Substitutions in a minibinder against an archaeal glutamine amidotransferase domain-containing protein

The surface this binder covered had a helical stretch, where leucines lay among charged side chains, and a neighbouring patch of strands and loops bearing isoleucine, proline and tyrosine. It belonged to a glutamine amidotransferase domain-containing protein from Archaea, and the sequence shown may be just one domain of that protein.

Target sequence: MKNPIVLLIDMCKEDLHSLEFVRPIEEILIKEGRKYFVKKCSEIDDASLKKCSCVIISGTSLMDEDYLNYKDRFLFLKNFKKPVLGICAGMQIIAMIFSGKLAKSQEIGPQRIFFKRKFLGLEGDINVYSLHNYSVKNIKSFEVFAESEKSIQAFKHRDREIYGVMFHPESRNKKLIANFLK

Starting minibinder, 71 residues: GKAKDAIKKFLKLLKKDPKAAAAQSSDFAVQIFKGIKADNDDDDDEDDDEKLYRKIRQAIITAVDRALENQ

Predicted starting complex, target first:
Amino acid sequence: MKNPIVLLIDMCKEDLHSLEFVRPIEEILIKEGRKYFVKKCSEIDDASLKKCSCVIISGTSLMDEDYLNYKDRFLFLKNFKKPVLGICAGMQIIAMIFSGKLAKSQEIGPQRIFFKRKFLGLEGDINVYSLHNYSVKNIKSFEVFAESEKSIQAFKHRDREIYGVMFHPESRNKKLIANFLK
Amino acid sequence: GKAKDAIKKFLKLLKKDPKAAAAQSSDFAVQIFKGIKADNDDDDDEDDDEKLYRKIRQAIITAVDRALENQ
Repeated sequence: MKNPIVLLIDMCKEDLHSLEFVRPIEEILIKEGRKYFVKKCSEIDDASLKKCSCVIISGTSLMDEDYLNYKDRFLFLKNFKKPVLGICAGMQIIAMIFSGKLAKSQEIGPQRIFFKRKFLGLEGDINVYSLHNYSVKNIKSFEVFAESEKSIQAFKHRDREIYGVMFHPESRNKKLIANFLK
Repeated sequence: GKAKDAIKKFLKLLKKDPKAAAAQSSDFAVQIFKGIKADNDDDDDEDDDEKLYRKIRQAIITAVDRALENQ
């Protein structure tokens, strides 16, 4: 069997924040027996994209908007055929690359959301942890799987294995990430 | 010391405006961590630092969650 390698894109400007938003994803990857490597969003390159089998894009702290300066580094998503999971900031970037827009919408803390259909192993009423200042809108390329009162919480590209969640599964709902890796 | 000052700033904001404290929670975690390291001059082991940061982060998240539940 080929040993697929995960590209984990670190969206954090502050290296200590990576311990909160990236390290838990690394721990899931290790538990699932997956090889991986990490790149900052500012350092994405063609070699990394060619050698990986899939991509996970992390979130970051609520006050960190530095990743928005690197949107052009994500233009590869338009033609990328391998699976992608975007978390919070990662979902926002995915939406923008596919002509979506950000709208201010702050949600912080635990909340319950409803998944209309099965989404990476989640279905029905799910308790999640939100930490975001934005929702996404104008996302015609994507099917919406869950919403809160204020924001779209989960989507999948209609034709590609590109998934986004606005909540933070790396701390609560880790099975979502494990199921993405299958 | 510096850690105590950072903790006081966090708790004051948490009481005054829980949503603003929540928004800055990861930044307070960094400030408290750096304050502890400066106060103790103990930077020998990255694994110990990772565990320390995670304990601080979890304590802040717990405090924020409780404050937001009371709104």

The binder met this surface with its second and third helices. Each candidate was made from, and compared with, the best design so far, called the incumbent. All structures and outcomes here were computed predictions, and none was measured in an experiment.

1. The Leu68 to Ile variant was predicted to bind about as well as the starting design. On binder helix 3, leucine had rested against target Ile108, whereas isoleucine made no consistent contact. That contact therefore seemed to contribute little, and the incumbent stayed.

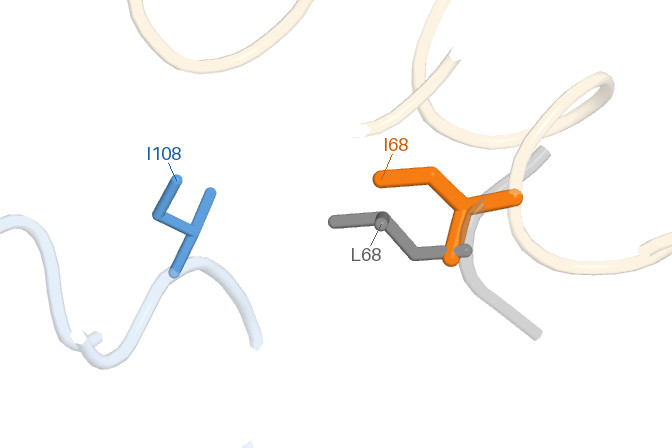
Leu68 to Ile beside target Ile108, with the old side chain in gray, the new one in orange and target residues in blue. Dashes in these pictures mark polar contacts in a single prediction; a bond that most other predictions lack is treated as absent in the text.

2. When Asp65 to Leu was introduced, predicted binding was essentially unchanged. This helix 3 aspartate had touched target Pro110 and formed a salt bridge with target Arg172. Leucine kept only the proline contact, and binder Lys19 was no longer near the like charge of target Lys150. The bridge was apparently dispensable, or its loss was offset. Aspartate was retained.

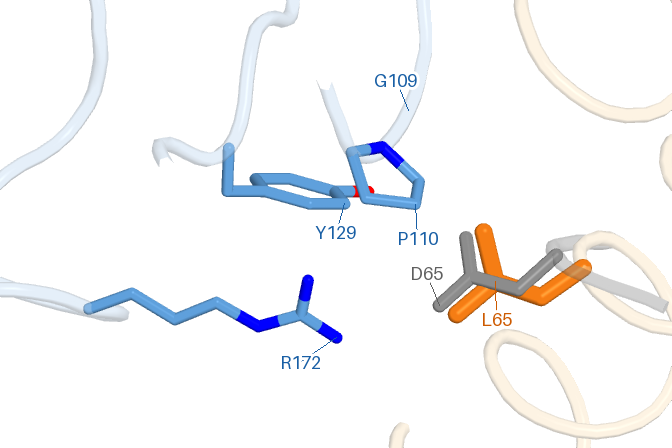
Asp65 to Leu with target Gly109, Pro110, Tyr129 and Arg172.

3. With Ala23 to Lys, affinity was expected to decrease. The helix 2 alanine had sat against target Leu62, and with lysine the binder could not be placed reliably. A long, charged side chain probably suited this close, nonpolar contact poorly, and the candidate was dropped.

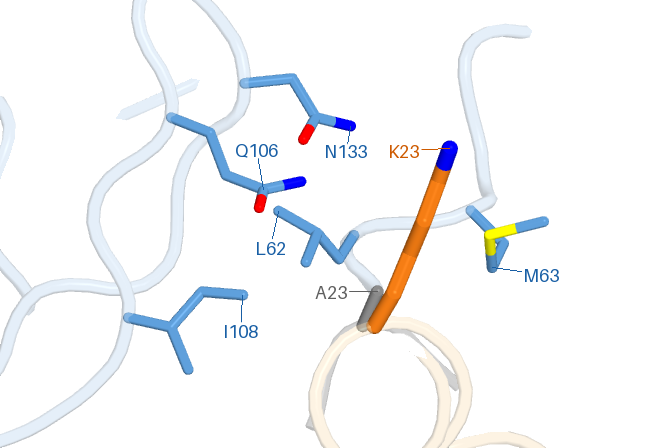
Ala23 to Lys with target Leu62, Met63 and Ile108.

4. The Arg54 to Lys variant was modelled as equivalent to the incumbent. On helix 3, arginine had paired with target Glu27 while lying near the positive target Arg23. Lysine kept the salt bridge without that like-charge approach. Binder Tyr53 gained a hydrogen bond to target Glu20 but left target Leu16, and binder Glu50 left target Leu19. These shifts may have cancelled, and arginine stayed.

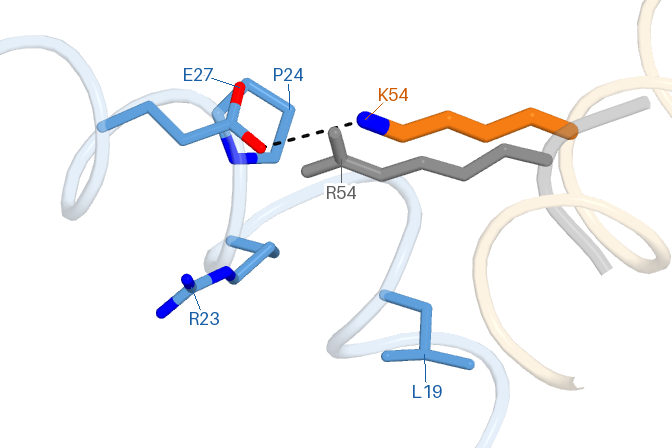
Arg54 to Lys with target Leu19, Arg23, Pro24 and Glu27.

5. When Ala23 to Phe, Lys34 to Asn, Tyr53 to Glu and Ile61 to Gln were introduced together, predicted binding weakened. Across both helices, the original side chains had covered target Leu62, Leu16, Leu19 and Tyr129. No dependable arrangement emerged for the candidate, which was discarded. Crowding at position 23 or lost nonpolar packing elsewhere could have been responsible, but no single substitution could be blamed.

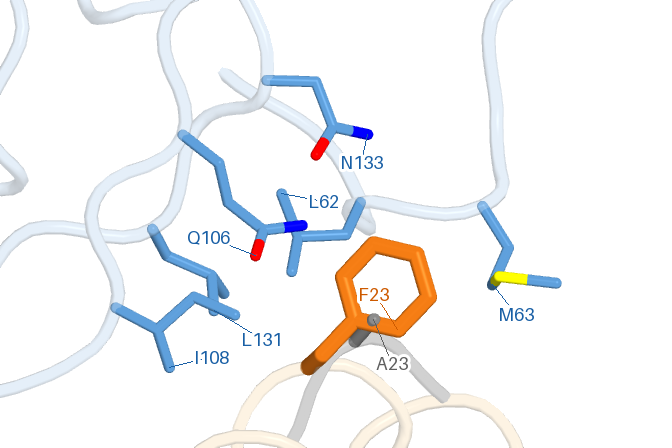
Ala23 to Phe with target Leu62, Met63, Ile108 and Leu131.

6. With Val30 to Leu, affinity was expected to stay put. Valine on helix 2 had contacted target Glu14 and Leu16, and leucine also reached His17. Among other shifts, binder Ala23, Gln24 and Asp27 picked up target Ile108, Met63 and Ser61 respectively, while binder Glu50 stopped packing against target Arg23. The added contacts brought no clear benefit, so valine remained.

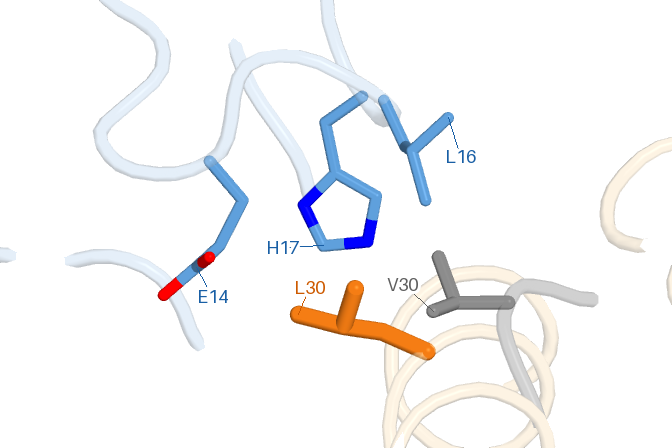
Val30 to Leu with target Glu14, Leu16 and His17.

7. The Tyr53 to Val variant behaved as a compromised binder in the prediction. The helix 3 tyrosine had lain across target Leu16 and Leu19, and with valine the binder's position became uncertain. Valine was probably too short to cover both leucines as an aromatic ring could. Tyrosine was kept.

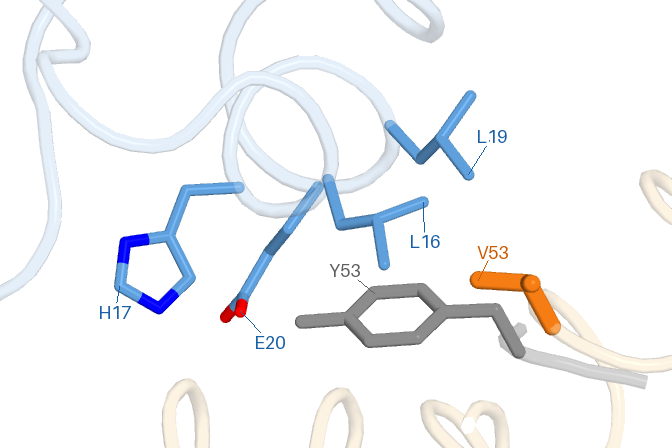
Tyr53 to Val with target Leu16, His17, Leu19 and Glu20.

8. When Val30 to Ile was introduced, computed binding weakened. Valine's packing against target Glu14 and Leu16 gave way to a complex too uncertain to interpret, and the incumbent stood. Since leucine had been tolerated, size alone was an unlikely cause. Isoleucine carries its extra carbon on a side chain branched next to the backbone, which may have left it fewer ways to fit.

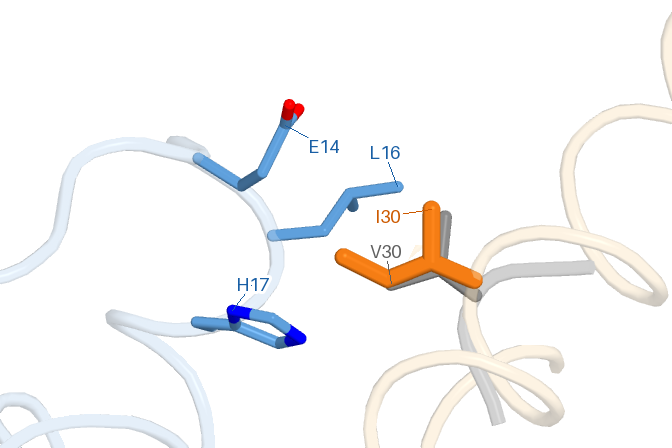
Val30 to Ile with target Glu14, Leu16 and His17.

9. With Arg57 to Ala, affinity was expected to increase, and this candidate became the incumbent. Both side chains packed against target Glu20 from helix 3, and arginine had formed no salt bridge there despite its charge. Binder Lys19 moved out of range of target Lys150, and binder Glu50 lost its packing against target Arg23. The contacts did not clearly explain the gain, though shedding a bulky, unpaired side chain may have helped.

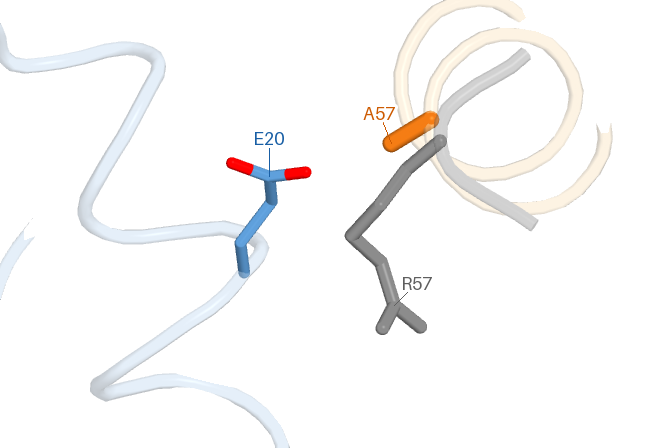
Arg57 to Ala with target Glu20.

10. The variant combining Ala23 to Pro, Asp27 to Ala, Gly35 to Ala and Tyr53 to Phe was predicted to be a severely compromised binder. Ala23 had contacted target Leu62, and Tyr53 target Leu16, Leu19 and Glu20. Asp27 had only grazed target His17 and Met63, while Gly35 had no regular partner. The candidate found no convincing placement and was rejected. Proline, which lacks a backbone amide hydrogen, might have disrupted helix 2, but its effect was not isolated.

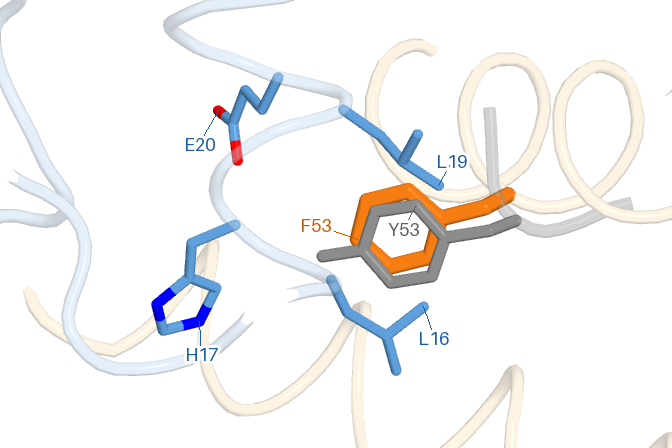
Tyr53 to Phe with target Leu16, His17, Leu19 and Glu20.

11. When Lys19 to Leu was introduced, predicted binding improved, and the substitution was carried forward. Lysine on helix 2 had scarcely reached target Ile108, whereas leucine packed against it. A nonpolar side chain was plausibly a better neighbour for isoleucine, since it could be shielded from water without the cost of burying a charge.

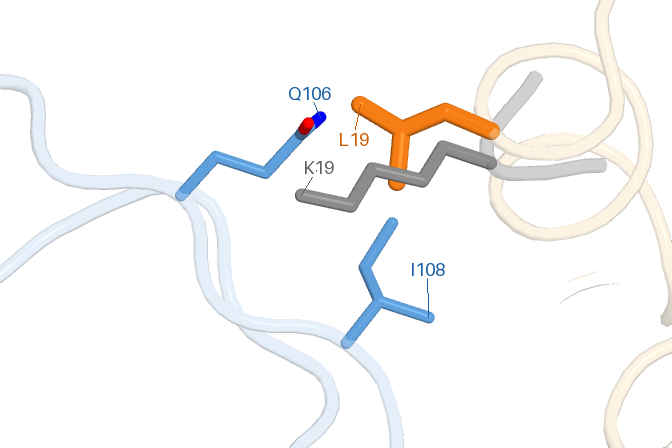
Lys19 to Leu with target Gln106 and Ile108.

12. With Ser25 to Gln, affinity was expected to rise, making this the new incumbent. Serine on helix 2 had made no lasting contact, but the longer glutamine formed a hydrogen bond to target Tyr129. Binder Ile61 and Asp65 regained their earlier packing against target Tyr129 and Pro110 respectively, although binder Leu19 lost target Ile108. The added reach may have settled the binder against the target's strands.

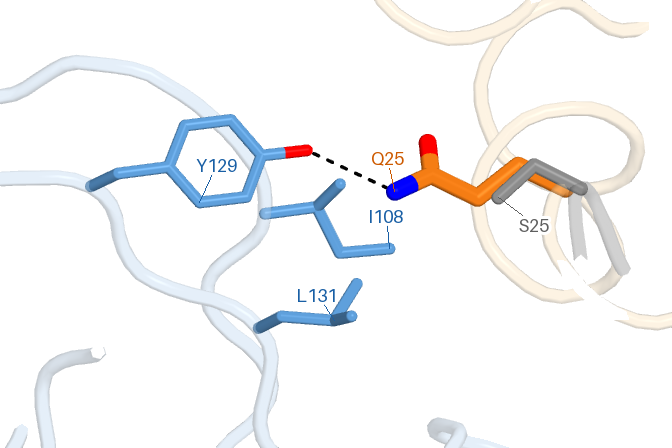
Ser25 to Gln with target Ile108, Tyr129 and Leu131.

13. The Ala59 to Glu variant matched the incumbent in predicted binding and was not adopted. Neither residue at this helix 3 position engaged the target, so the new charge presumably had nothing across the interface to attract or repel.

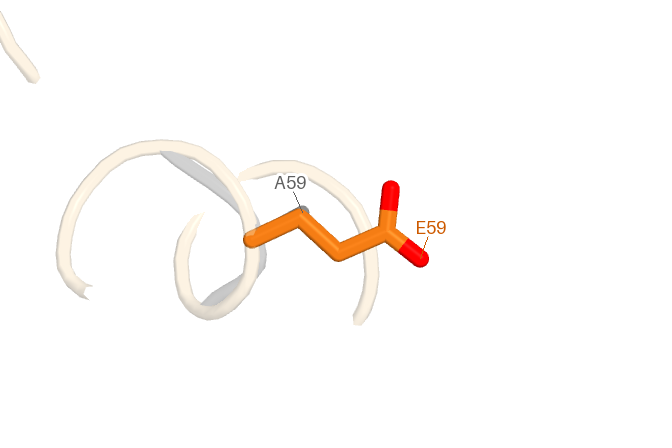
Ala59 to Glu, with no target residue close enough to be drawn.

14. When Lys34 to Arg, Gly35 to Ala, Ile60 to Val and Ile61 to Arg were introduced together, modelled binding improved, and all four entered the incumbent. On helix 2, Arg34 kept lysine's contact with target Leu16 and added a salt bridge to target Glu14. On helix 3, Arg61 preserved isoleucine's packing against target Tyr129 while adding a salt bridge to target Glu20 and a hydrogen bond to target Ser171. Binder Asp65 gained packing and a hydrogen bond with target Tyr129, as binder Gln25 lost its own bond to that residue. Positions 35 and 60 had no stable target contact before or after. The arginines, able to pack with their stems and pair with their tips, offered a plausible explanation, but the gain could be assigned only to the set.

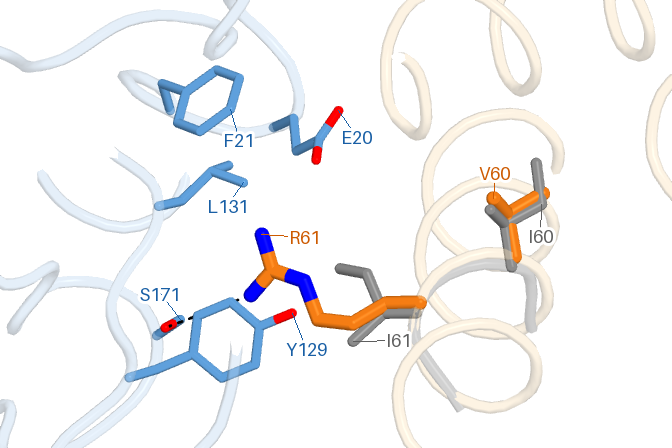
Ile61 to Arg and Ile60 to Val with target Glu20, Phe21, Tyr129, Leu131 and Ser171.

15. With Ser26 to Ala, affinity was expected to fall. Alanine on helix 2 kept the backbone hydrogen bond to target His17 and the packing against target His17 and Ser61, and it also touched target Phe21. However, serine's hydrogen bond to target Glu20 disappeared. Binder Tyr53 and Ala57 lost their contacts with that glutamate too, and binder Arg54 left target Leu19. The site seemed to prefer a polar side chain, and serine stayed.

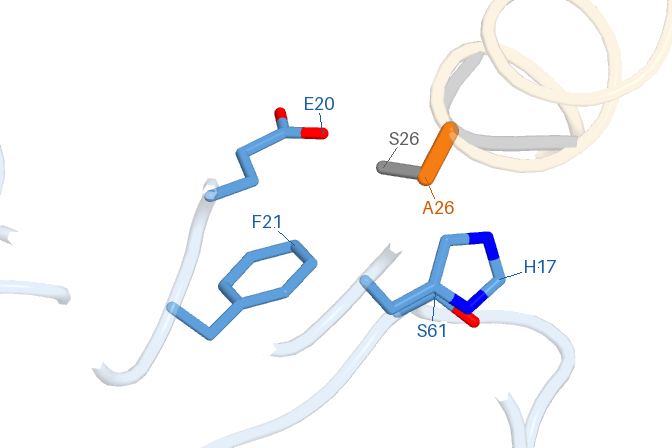
Ser26 to Ala with target His17, Glu20, Phe21 and Ser61.

16. The variant carrying Ala20 to Lys, Ser26 to Asp, Arg34 to Asn and Ala59 to Leu was computed to bind much like the incumbent. Asp26 kept the contacts with target His17 and Ser61 and added Phe21, but replaced the hydrogen bond to target Glu20 with a close like charge. Asn34 lost the bridge to target Glu14 and only brushed target Leu16, while binder positions 20 and 59 remained without steady partners. The contacts did not explain why these apparent losses were tolerated. Neither lost bond seemed essential in this combination, and the incumbent was unchanged.

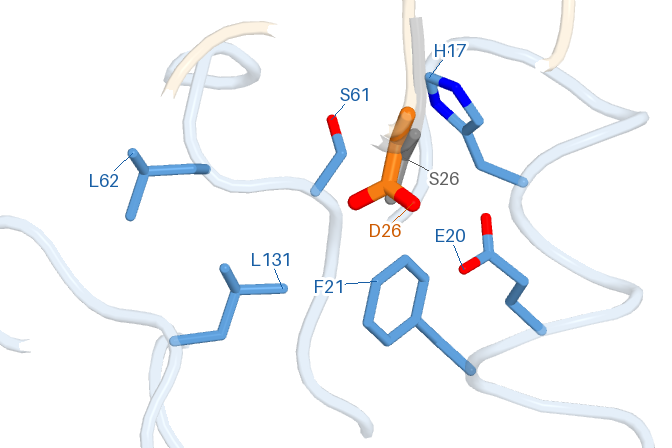
Ser26 to Asp with target His17, Glu20, Phe21 and Ser61.

17. When Ala59 to Glu was introduced again, now into the incumbent carrying Arg34 and Arg61, predicted binding was left about the same. As before, neither side chain made a persistent target contact, and alanine was retained.

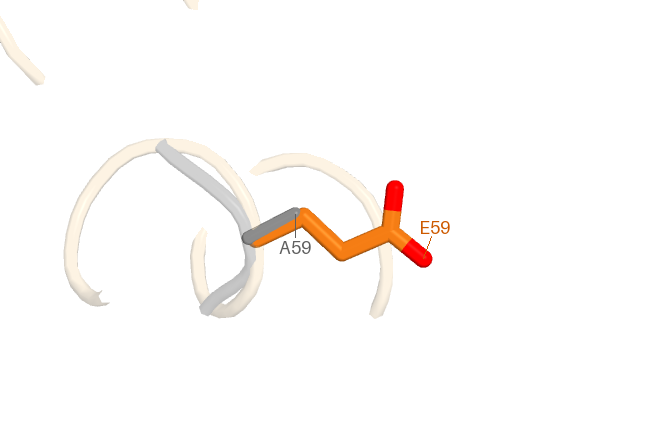
Ala59 to Glu, with no target residue near enough to appear.

18. With Ala22 to Ser, Asp27 to Lys, Arg61 to Ala and Asp65 to Asn, affinity was expected to drop sharply. Ala22 had packed against target Ile108, and Asp27 had lightly touched target His17, Ser61 and Met63. Arg61 had linked target Glu20, Tyr129 and Ser171, while Asp65 had engaged target Pro110 and Tyr129. No trustworthy complex was obtained, and the candidate was set aside. Alanine could not have supplied arginine's polar bonds, but the other substitutions may also have contributed.

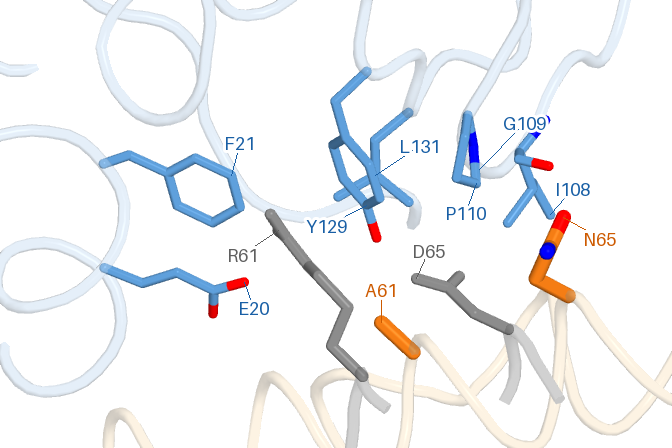
Asp65 to Asn and Arg61 to Ala with target Glu20, Ile108, Pro110 and Tyr129.

The best design overall was candidate 14, which had a confidently modelled interface and was predicted to bind far better than the start. It carried Lys19 to Leu, Ser25 to Gln, Lys34 to Arg, Gly35 to Ala, Arg57 to Ala, Ile60 to Val and Ile61 to Arg.

Final sequence: GKAKDAIKKFLKLLKKDPLAAAAQQSDFAVQIFRAIKADNDDDDDEDDDEKLYRKIAQAVRTAVDRALENQ

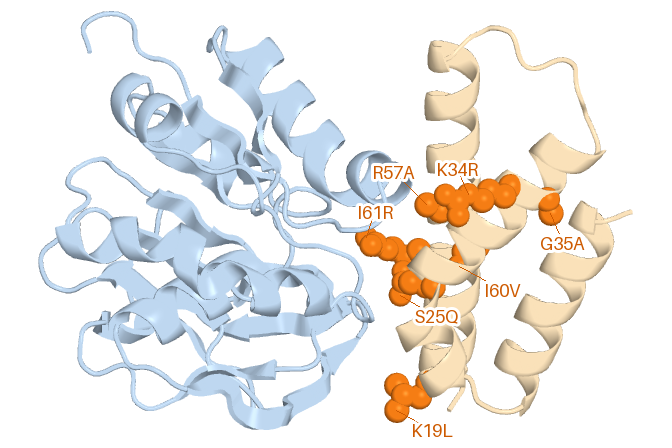
The whole final complex, with the target in pale blue, the binder in pale orange and the side chains that differ from the start as orange spheres.

Taken together, the predictions favored a binder that covered the target's helical leucines and paired with the charges around them. Binder Val30, Phe33, Arg34 and Tyr53 covered target Leu16, with the large aromatic ring at 53 extending to target Leu19. Binder Arg34, Glu50 and Arg54 bridged to target Glu14, Arg23 and Glu27 respectively, and lysine served about equally at 54. Around target Glu20, the preferred arrangement was a small polar residue at binder position 26, alanine at 57 and, as part of a combined change, arginine at 61.

On the strands, binder Ala22 and Leu68 met target Ile108, and Asp65 met target Pro110 and Tyr129, although positions 65 and 68 had each tolerated a substitution early on. Leucine at binder position 19 and glutamine at 25 each improved predicted binding, even though their new contacts did not persist.

The single substitutions the predictions disfavored were lysine at 23, alanine at 26, isoleucine at 30 and valine at 53. Every candidate that replaced binder Ala23 or Tyr53 was predicted to bind less well, so the safest reading was to keep the first small and the second a tyrosine.